Substitutions in a minibinder against a Desulfuromonadales rubrerythrin diiron-binding domain-containing protein

The starting design is a 65-residue minibinder that lays its fourth helix against a helical face of the target, a rubrerythrin diiron-binding domain-containing protein from Desulfuromonadales. All structures and outcomes described here are computed, not measured.

Target sequence: MDSARTSIKTLEAVIDLAIAMESHGRKYYANARDKATDPKCKEFFAWLVEQEDDHHQTYLHLIENSSFAEISPEELSGGYGHFIQRLVKEVTESLKESENLSMDKAIEQSIFFEESVIEYFEKVMSLFPEEQAKVIQIICDEEQEHIEALNQYKTDNNI

Starting design: NKMTTKEKLKKLAKEKASPEEAEKLNELFDDPEFMKEQGADDDDFDDDQVEMIFELLYLYVLFAQ

Folding the sequences together gives this model.
Amino acid sequence: MDSARTSIKTLEAVIDLAIAMESHGRKYYANARDKATDPKCKEFFAWLVEQEDDHHQTYLHLIENSSFAEISPEELSGGYGHFIQRLVKEVTESLKESENLSMDKAIEQSIFFEESVIEYFEKVMSLFPEEQAKVIQIICDEEQEHIEALNQYKTDNNI
Amino acid sequence: NKMTTKEKLKKLAKEKASPEEAEKLNELFDDPEFMKEQGADDDDFDDDQVEMIFELLYLYVLFAQ
């Protein structure tokens, strides 16, 4: 296999994890939207669902429009193994807790996944060409806005 | 219709990973102490959760080299 095809497959795998994490978060937001009786609450979670749908489309465009990028063996071995192993444990443990969550716990888990996406991309963003990294940074900035909105929602609702 | 988490993970490895990568993934999936330590030995995960666990472990294999 040539090096360029290997690099593309690795970058696709990096994006595929982000897609999986955001798809999982979307499920929580859609449930909260559907269960909400307060119209403002329903509108808030509907907005988050739309945000996750927009990010999903952006990730698909990144994969489809990726230029070839070379990833050196040194870049792949730059301490990412320990980071990914920690992330595996933390995310998997959070998934075990996701069943029958109260609203306050679901919001806390959503914040955890949003923070995890940001931390993940901060670690791996340098693997992407500059153009793609700028798009990813915009998504990370939007994830930070979601975290701020979720924390404000908790404060406004005493949860 | 109800596959175990391990069976789903092995299916995903066959579909998405190279043969060499899939071999390394299957070694992890077949290691009960590793899977228990990661919390991935639960058969009650839905398909979206199993896919996320797969993507995490796949990256672990890709970056652990």

Along helix 4, binder M52, I53, L56, L59 and F63 meet a largely nonpolar surface that includes target V14, L17, V88, V91 and L95. Helix 3 and the following loop lie by target V88, K89 and K96, and binder D46 forms a salt bridge with target K27. Each mutant carries its substitutions on the binder and is built from, and compared with, the best design so far.

1. G39E replaces a loop glycine whose backbone hydrogen-bonds to target K96. The mutant is predicted to perform like the starting design and is not kept. E39 forms salt bridges with target K89 and K96 but also lies near target E93, and binder Q49 loses its hydrogen bond to target S98. These costs may offset the new attractions.

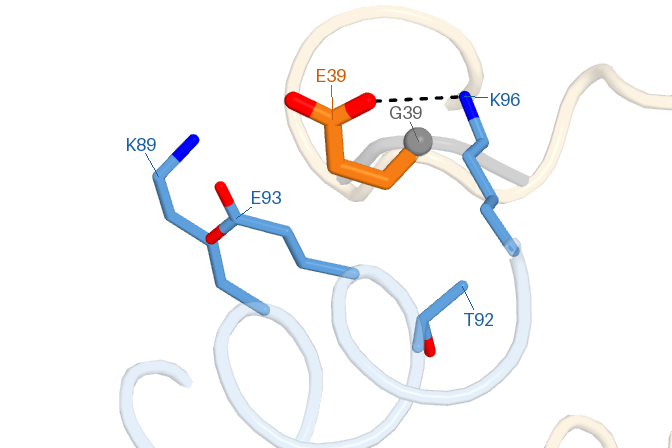
G39E beside target K89, T92, E93 and K96, with the old residue in gray, the new side chain in orange and target residues in blue. Here and below, any dashes link polar atoms that lie close in one sampled model; the text counts only contacts that most of the models share.

2. Q38F and M52F replace a helix 3 glutamine resting on target V88 and a helix 4 methionine set among target A20, M21, H24, V91, L95 and F113. The pair is flagged for a possible large loss of affinity and dropped. The model cannot place the mutant reliably. A rigid ring may not fit where methionine does, but neither substitution is tested alone.

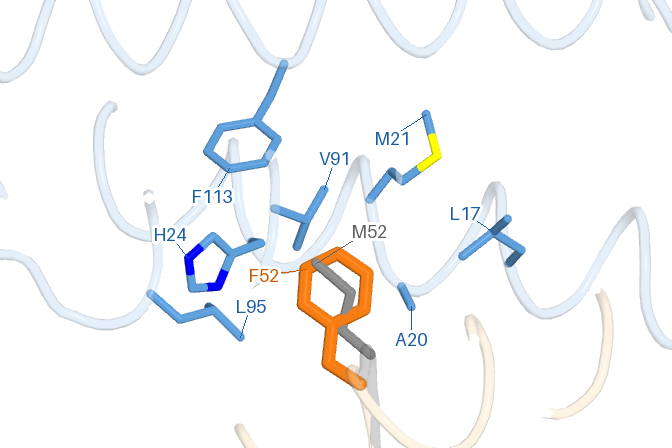
M52F with target A20, M21, H24, V91, L95 and F113.

3. L59Y and Y60Q alter neighbors in helix 4: the leucine contacts target A13, V14, L17 and Y120, and the tyrosine contacts target Q85. Introduced into the starting design, they produce a large predicted loss in binding and are discarded. No dependable bound arrangement emerges. Crowding at position 59, removal of the ring at 60, or both could be responsible.

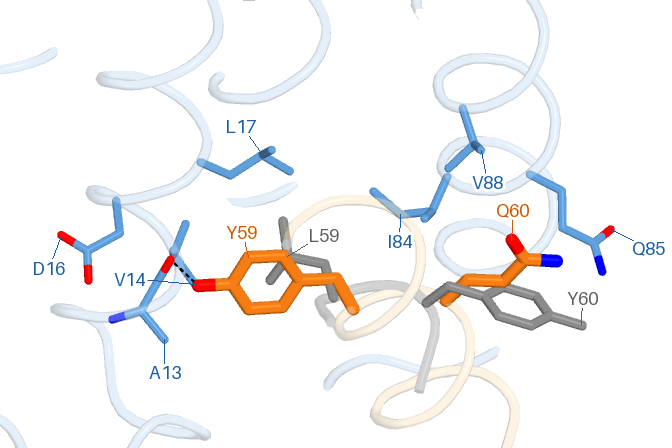
L59Y and Y60Q with target A13, V14, L17, I84 and Q85.

4. M52T puts a short, polar, branched side chain in place of the methionine that reaches target M21, V91, F113 and their neighbors. This mutant is predicted to underperform the starting design and is set aside. T52 touches only target H24, and binder D46 loses its salt bridge to target K27. Threonine probably leaves the nonpolar pocket unfilled.

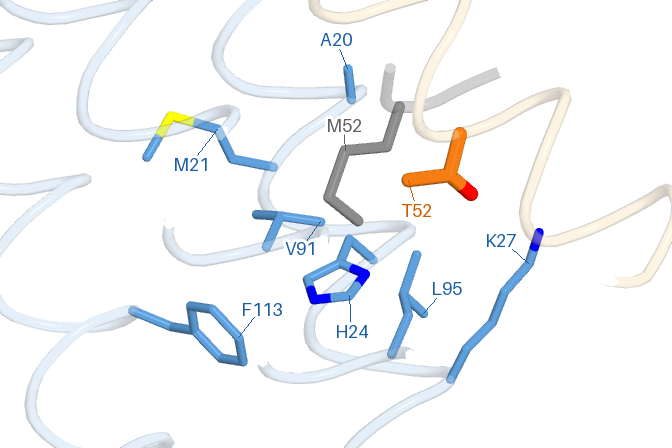
M52T with target M21, H24, K27, V91, L95 and F113.

5. M52Y and L56Y replace the same methionine and the leucine one turn along, which contacts target L17, L87, V88 and V91. The prediction flags a large affinity loss, so the starting design stays. The mutant's position on the target is too uncertain for contacts to be assigned. Bulky rings with hydroxyl groups plausibly suit this mostly nonpolar surface poorly, though their separate effects are unknown.

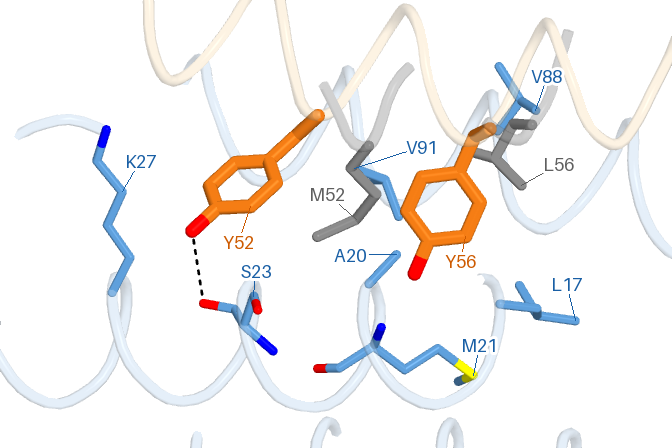
M52Y and L56Y with target L17, A20, M21, V88 and V91.

6. Y58R exchanges a helix 4 tyrosine lying against target A13 for arginine. The substitution produces no net change in computed binding and is not carried forward. R58 forms a salt bridge with target D16, and binder L62 gains contact with target T10. An ion pair at the rim competes with water and may only repay the lost packing.

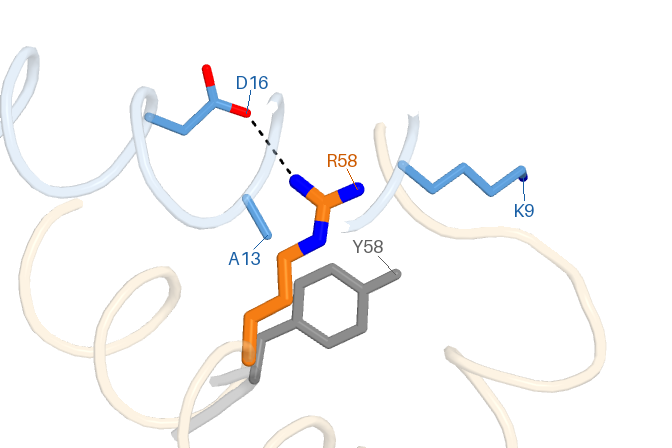
Y58R with target K9, A13 and D16.

7. F34W and L59F enlarge a helix 3 residue that grazes target Q85 and the leucine seated on target A13, V14, L17 and Y120. The binder bearing both is predicted to underperform the starting design and is dropped. W34 has no stable target contact. F59 additionally reaches target L76 and I84, while binder Q38, M52 and F63 lose some packing. The ring may shift the binder, although the tryptophan could also contribute.

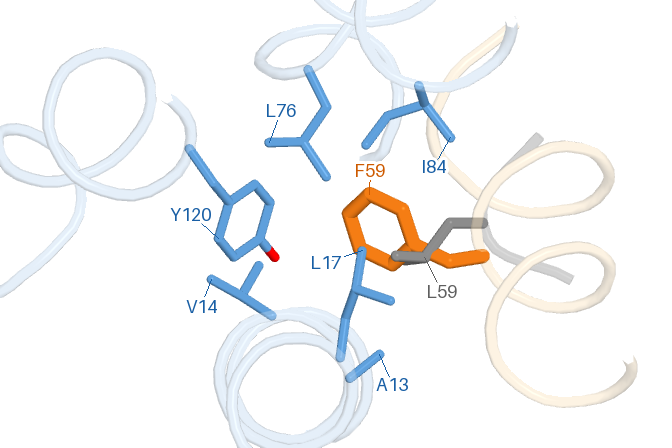
L59F with target A13, V14, L17, L76, I84 and Y120.

8. D42E lengthens a loop residue touching target K96, and E55D shortens a helix 4 residue against target L17 and the like-charged D16. The pair is flagged as possibly neutral for affinity and is not retained. E42 gains a salt bridge with target K96, whereas D55 only skims the target. Better electrostatics may balance reduced packing, or both effects may be small.

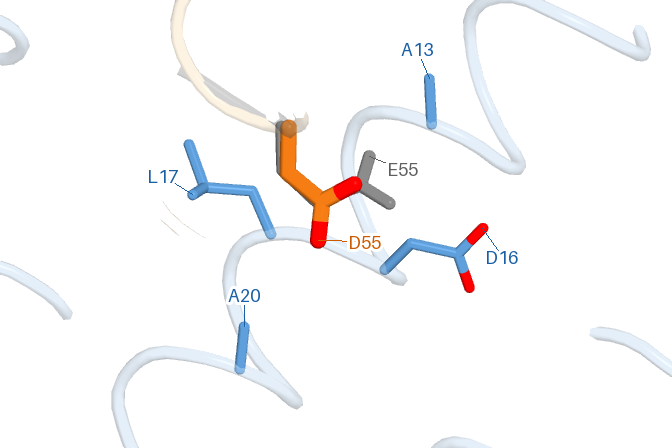
E55D with target A13, D16, L17 and A20.

9. Q49W replaces a helix 4 glutamine that contacts target H24 and L95 and hydrogen-bonds to target S98. In the starting design it produces a predicted loss in binding and is rejected. W49 keeps the packing partners and hydrogen-bonds to target H24 instead, but binder I53 leaves target L95 and binder E37 loses its backbone hydrogen bond to target K89. The large indole may disturb the seating of nearby residues.

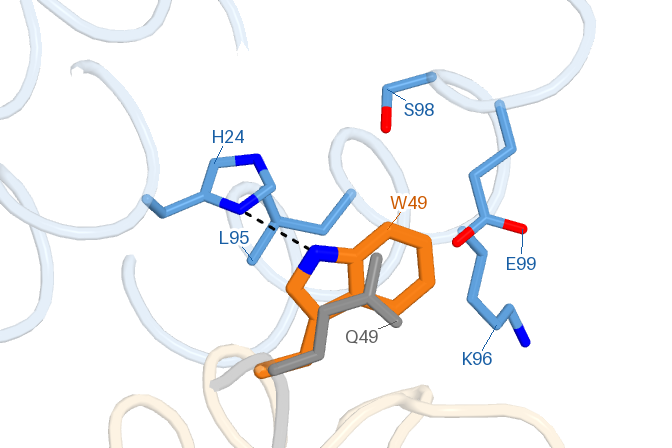
Q49W with target H24, L95, K96, S98 and E99.

10. Q38M puts methionine in place of the helix 3 glutamine on target V88. The mutant is predicted to outperform the starting design and becomes the best design so far. M38 lies against target Q85, V88 and K89, its backbone hydrogen-bonds to target T92, and binder E37 trades its backbone hydrogen bond with target K89 for a salt bridge. The T92 bond also appears with M52T and Q49W, so broader packing by a flexible nonpolar chain is the likelier explanation.

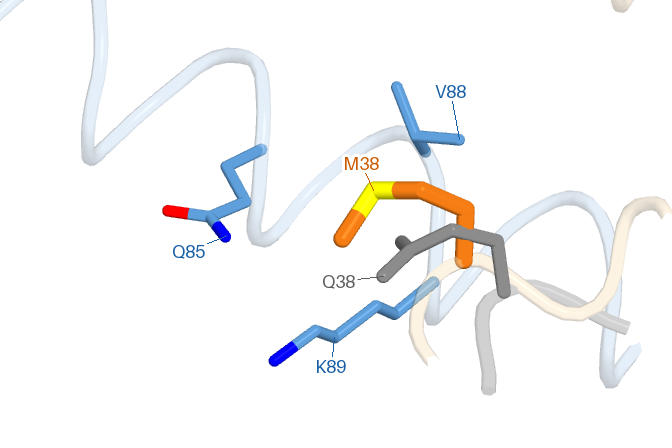
Q38M with target Q85, V88 and K89.

11. L56M changes the central helix 4 leucine among target L17, L87, V88 and V91. It is flagged for a possible affinity gain and joins Q38M in the best design so far. M56 has the same partners, so the contacts alone do not explain the result. An unbranched chain may adapt more closely to the same hollow.

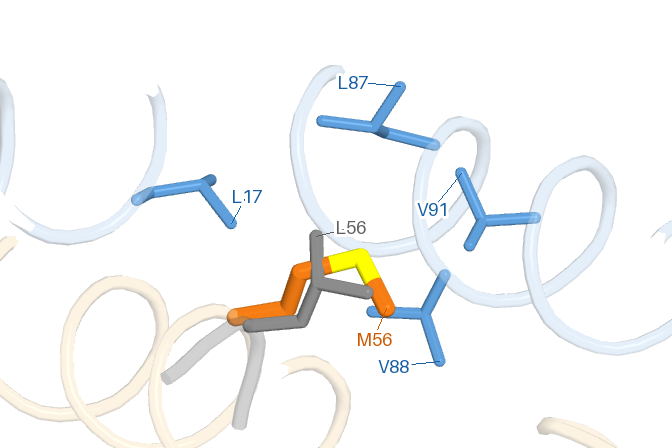
L56M with target L17, L87, V88 and V91.

12. N1S alters the binder's first residue, which has no persistent contact with the target. Introduced into the best design so far, it leaves predicted binding essentially unchanged and is not kept. The serine also stays off the target, consistent with a terminus outside the interface.

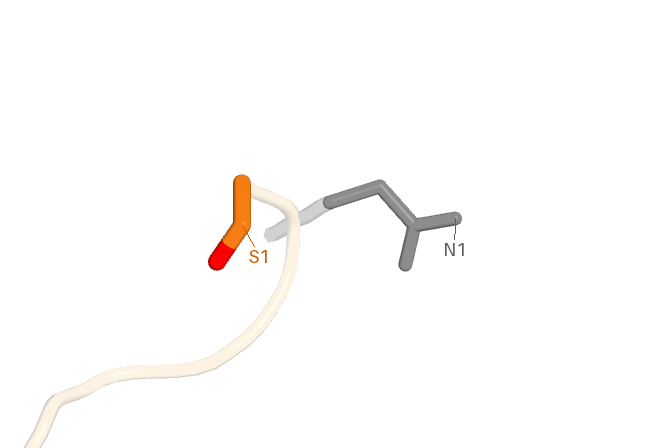
N1S, with the old binder overlaid on the new pose and no target residue near enough to draw.

13. Y60L removes the helix 4 aromatic ring that now rests on target G81, I84 and Q85. The mutant is predicted to fall far below the best design so far and is discarded. L60 touches the same residues, while binder M38 loses contact with target K89. These changes hardly account for so large an effect, but a flat ring may cover the surface at the glycine better than leucine can.

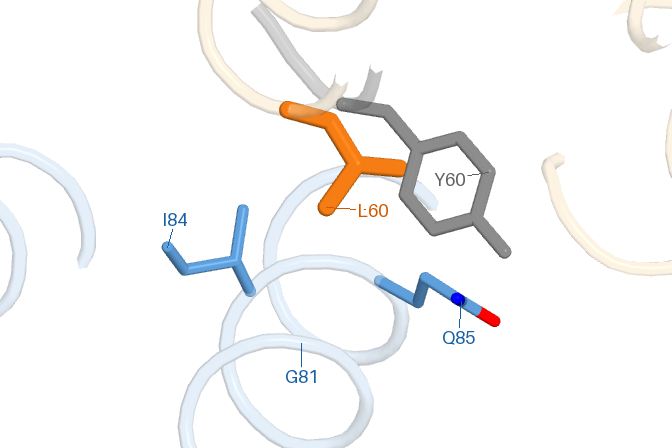
Y60L with target G81, I84 and Q85.

14. L57I and Y58L change helix 4 residues that touch target V88 and A13, respectively. The pair is flagged for a possible steep drop in affinity and is not adopted. Neither new side chain holds a contact with the target, and binder M38 again leaves target K89. Position 58 tolerates arginine, so tyrosine is not essential there; giving up both contacts may matter, as may isoleucine's branching near the backbone.

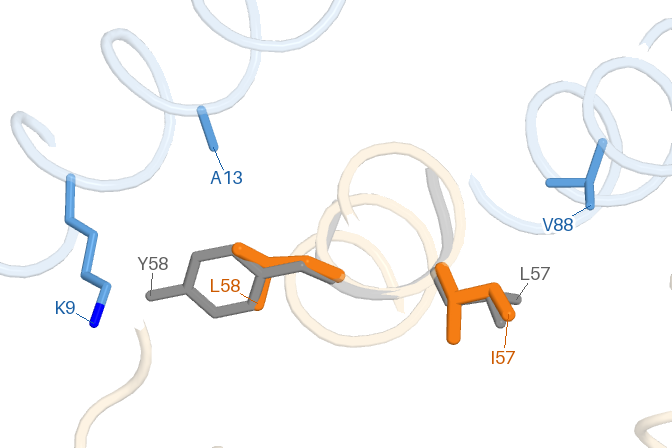
L57I and Y58L with target K9, A13 and V88.

15. Y60N places a small amide where tyrosine covers target G81, I84 and Q85. It produces a loss in computed binding, and the tyrosine stays. N60 only brushes target G81 and Q85, and binder M38, M56 and L57 lose contact with target K89, L87 and V88, respectively. Together with Y60L, this suggests that the ring helps seat the surrounding interface.

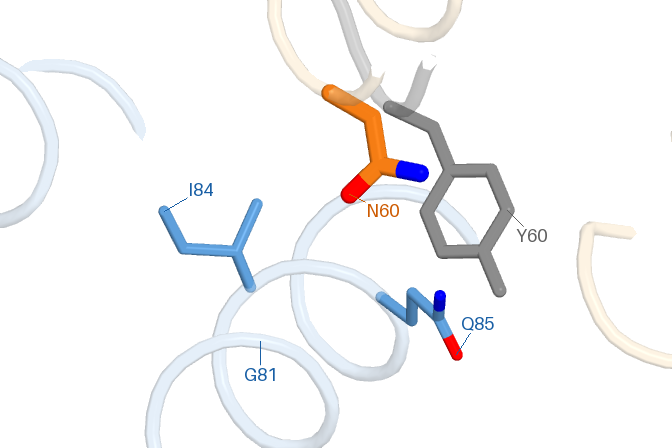
Y60N with target G81, I84 and Q85.

16. L59W and L62D replace helix 4 leucines, the first now on target A13, V14, I84 and Y120, the second lightly touching target K9, T10 and A13. The mutant is predicted to underperform the best design so far by a wide margin and is dropped. W59 keeps target V14 but otherwise moves to I71, L76, V124 and F128, while D62 grazes target S7. Tryptophan may be too large for the leucine's site, and aspartate may weaken the helix; the effects are not separated.

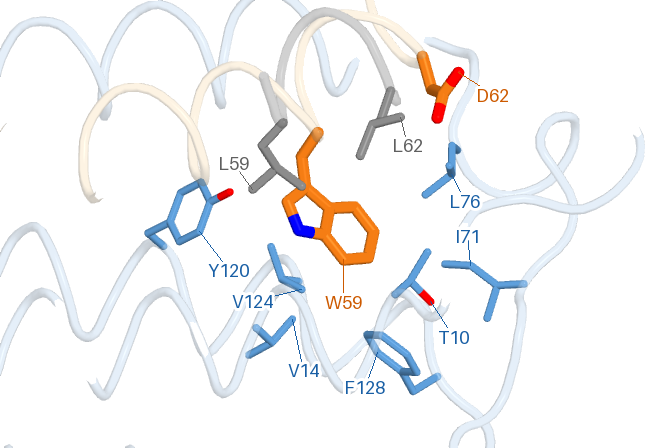
L59W and L62D with target T10, V14, I71, L76, Y120, V124 and F128.

17. E21I replaces a helix 2 glutamate that now pairs with target K9, and Q49E adds a charge to the glutamine on target L95. The combination is flagged for a possible affinity gain, and both enter the best design so far. I21 makes no lasting target contact, while E49 touches target H24 as well as L95. Glutamate may suit the area near target H24 and K27, or isoleucine may help the binder's own fold, but neither can be credited alone.

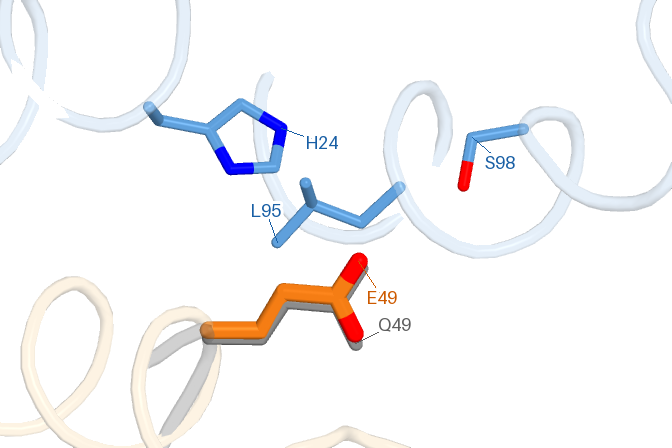
Q49E with target H24, L95 and S98.

18. I53Q swaps the helix 4 isoleucine on target T92 for a polar residue. It produces a large predicted loss in binding and is rejected. Q53 scarcely reaches T92, and binder M38 loses both its packing against target K89 and its backbone hydrogen bond to T92. Isoleucine probably helps brace helices 3 and 4 against this part of the target.

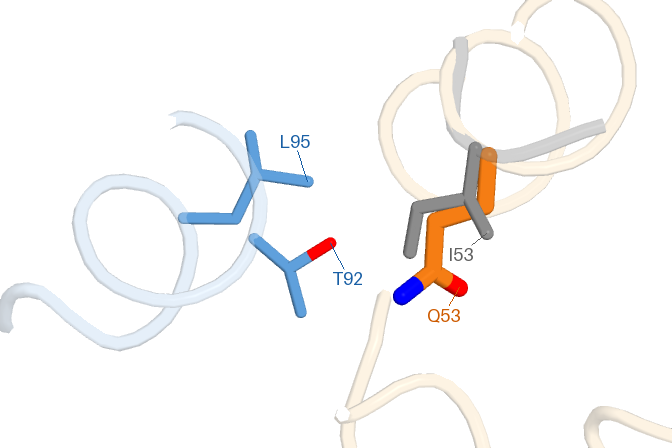
I53Q with target T92 and L95.

19. E49D shortens the glutamate lying against target H24 and L95. The mutant is predicted to perform like the best design so far and is not kept. D49 retains only the L95 contact, which suggests that touching H24 from this position matters little when the negative charge remains.

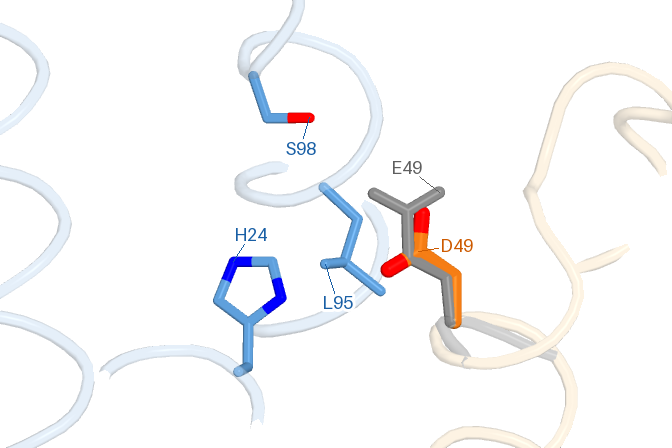
E49D with target H24, L95 and S98.

The best design overall carries E21I, Q38M, Q49E and L56M. It is predicted to bind far better than the starting design, and its interface is modelled with confidence.

Final design: NKMTTKEKLKKLAKEKASPEIAEKLNELFDDPEFMKEMGADDDDFDDDEVEMIFEMLYLYVLFAQ

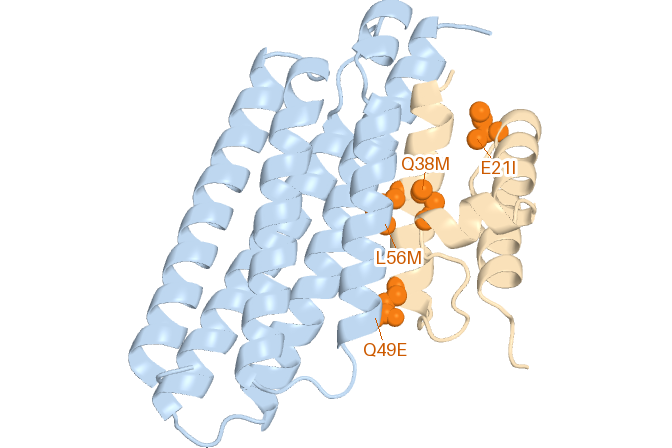
The final complex, with the target in pale blue, the binder in pale orange and side chains that differ from the start as orange spheres.

For this target, the predictions favor a helix with medium-sized nonpolar side chains at its center: methionine at binder positions 52 and 56, isoleucine at 53 and leucine at 59. They also favor tyrosine at 60, over target G81, I84 and Q85, and methionine at 38, against target V88 and K89. Binder F63 extends the nonpolar contact but is never varied. At the rim, binder E37, D46 and D48 pair with target lysines, and either acidic residue serves at 49, although mutants adding salt bridges at 39, 42 or 58 bring no predicted gain. The predictions disfavor polar replacements at 52 and 53, smaller residues at 60 and tryptophan at 49. Aromatic rings at 52, 56 and 59, and the joint loss of contact at 57 and 58, also appear best avoided, though that evidence comes only from paired substitutions.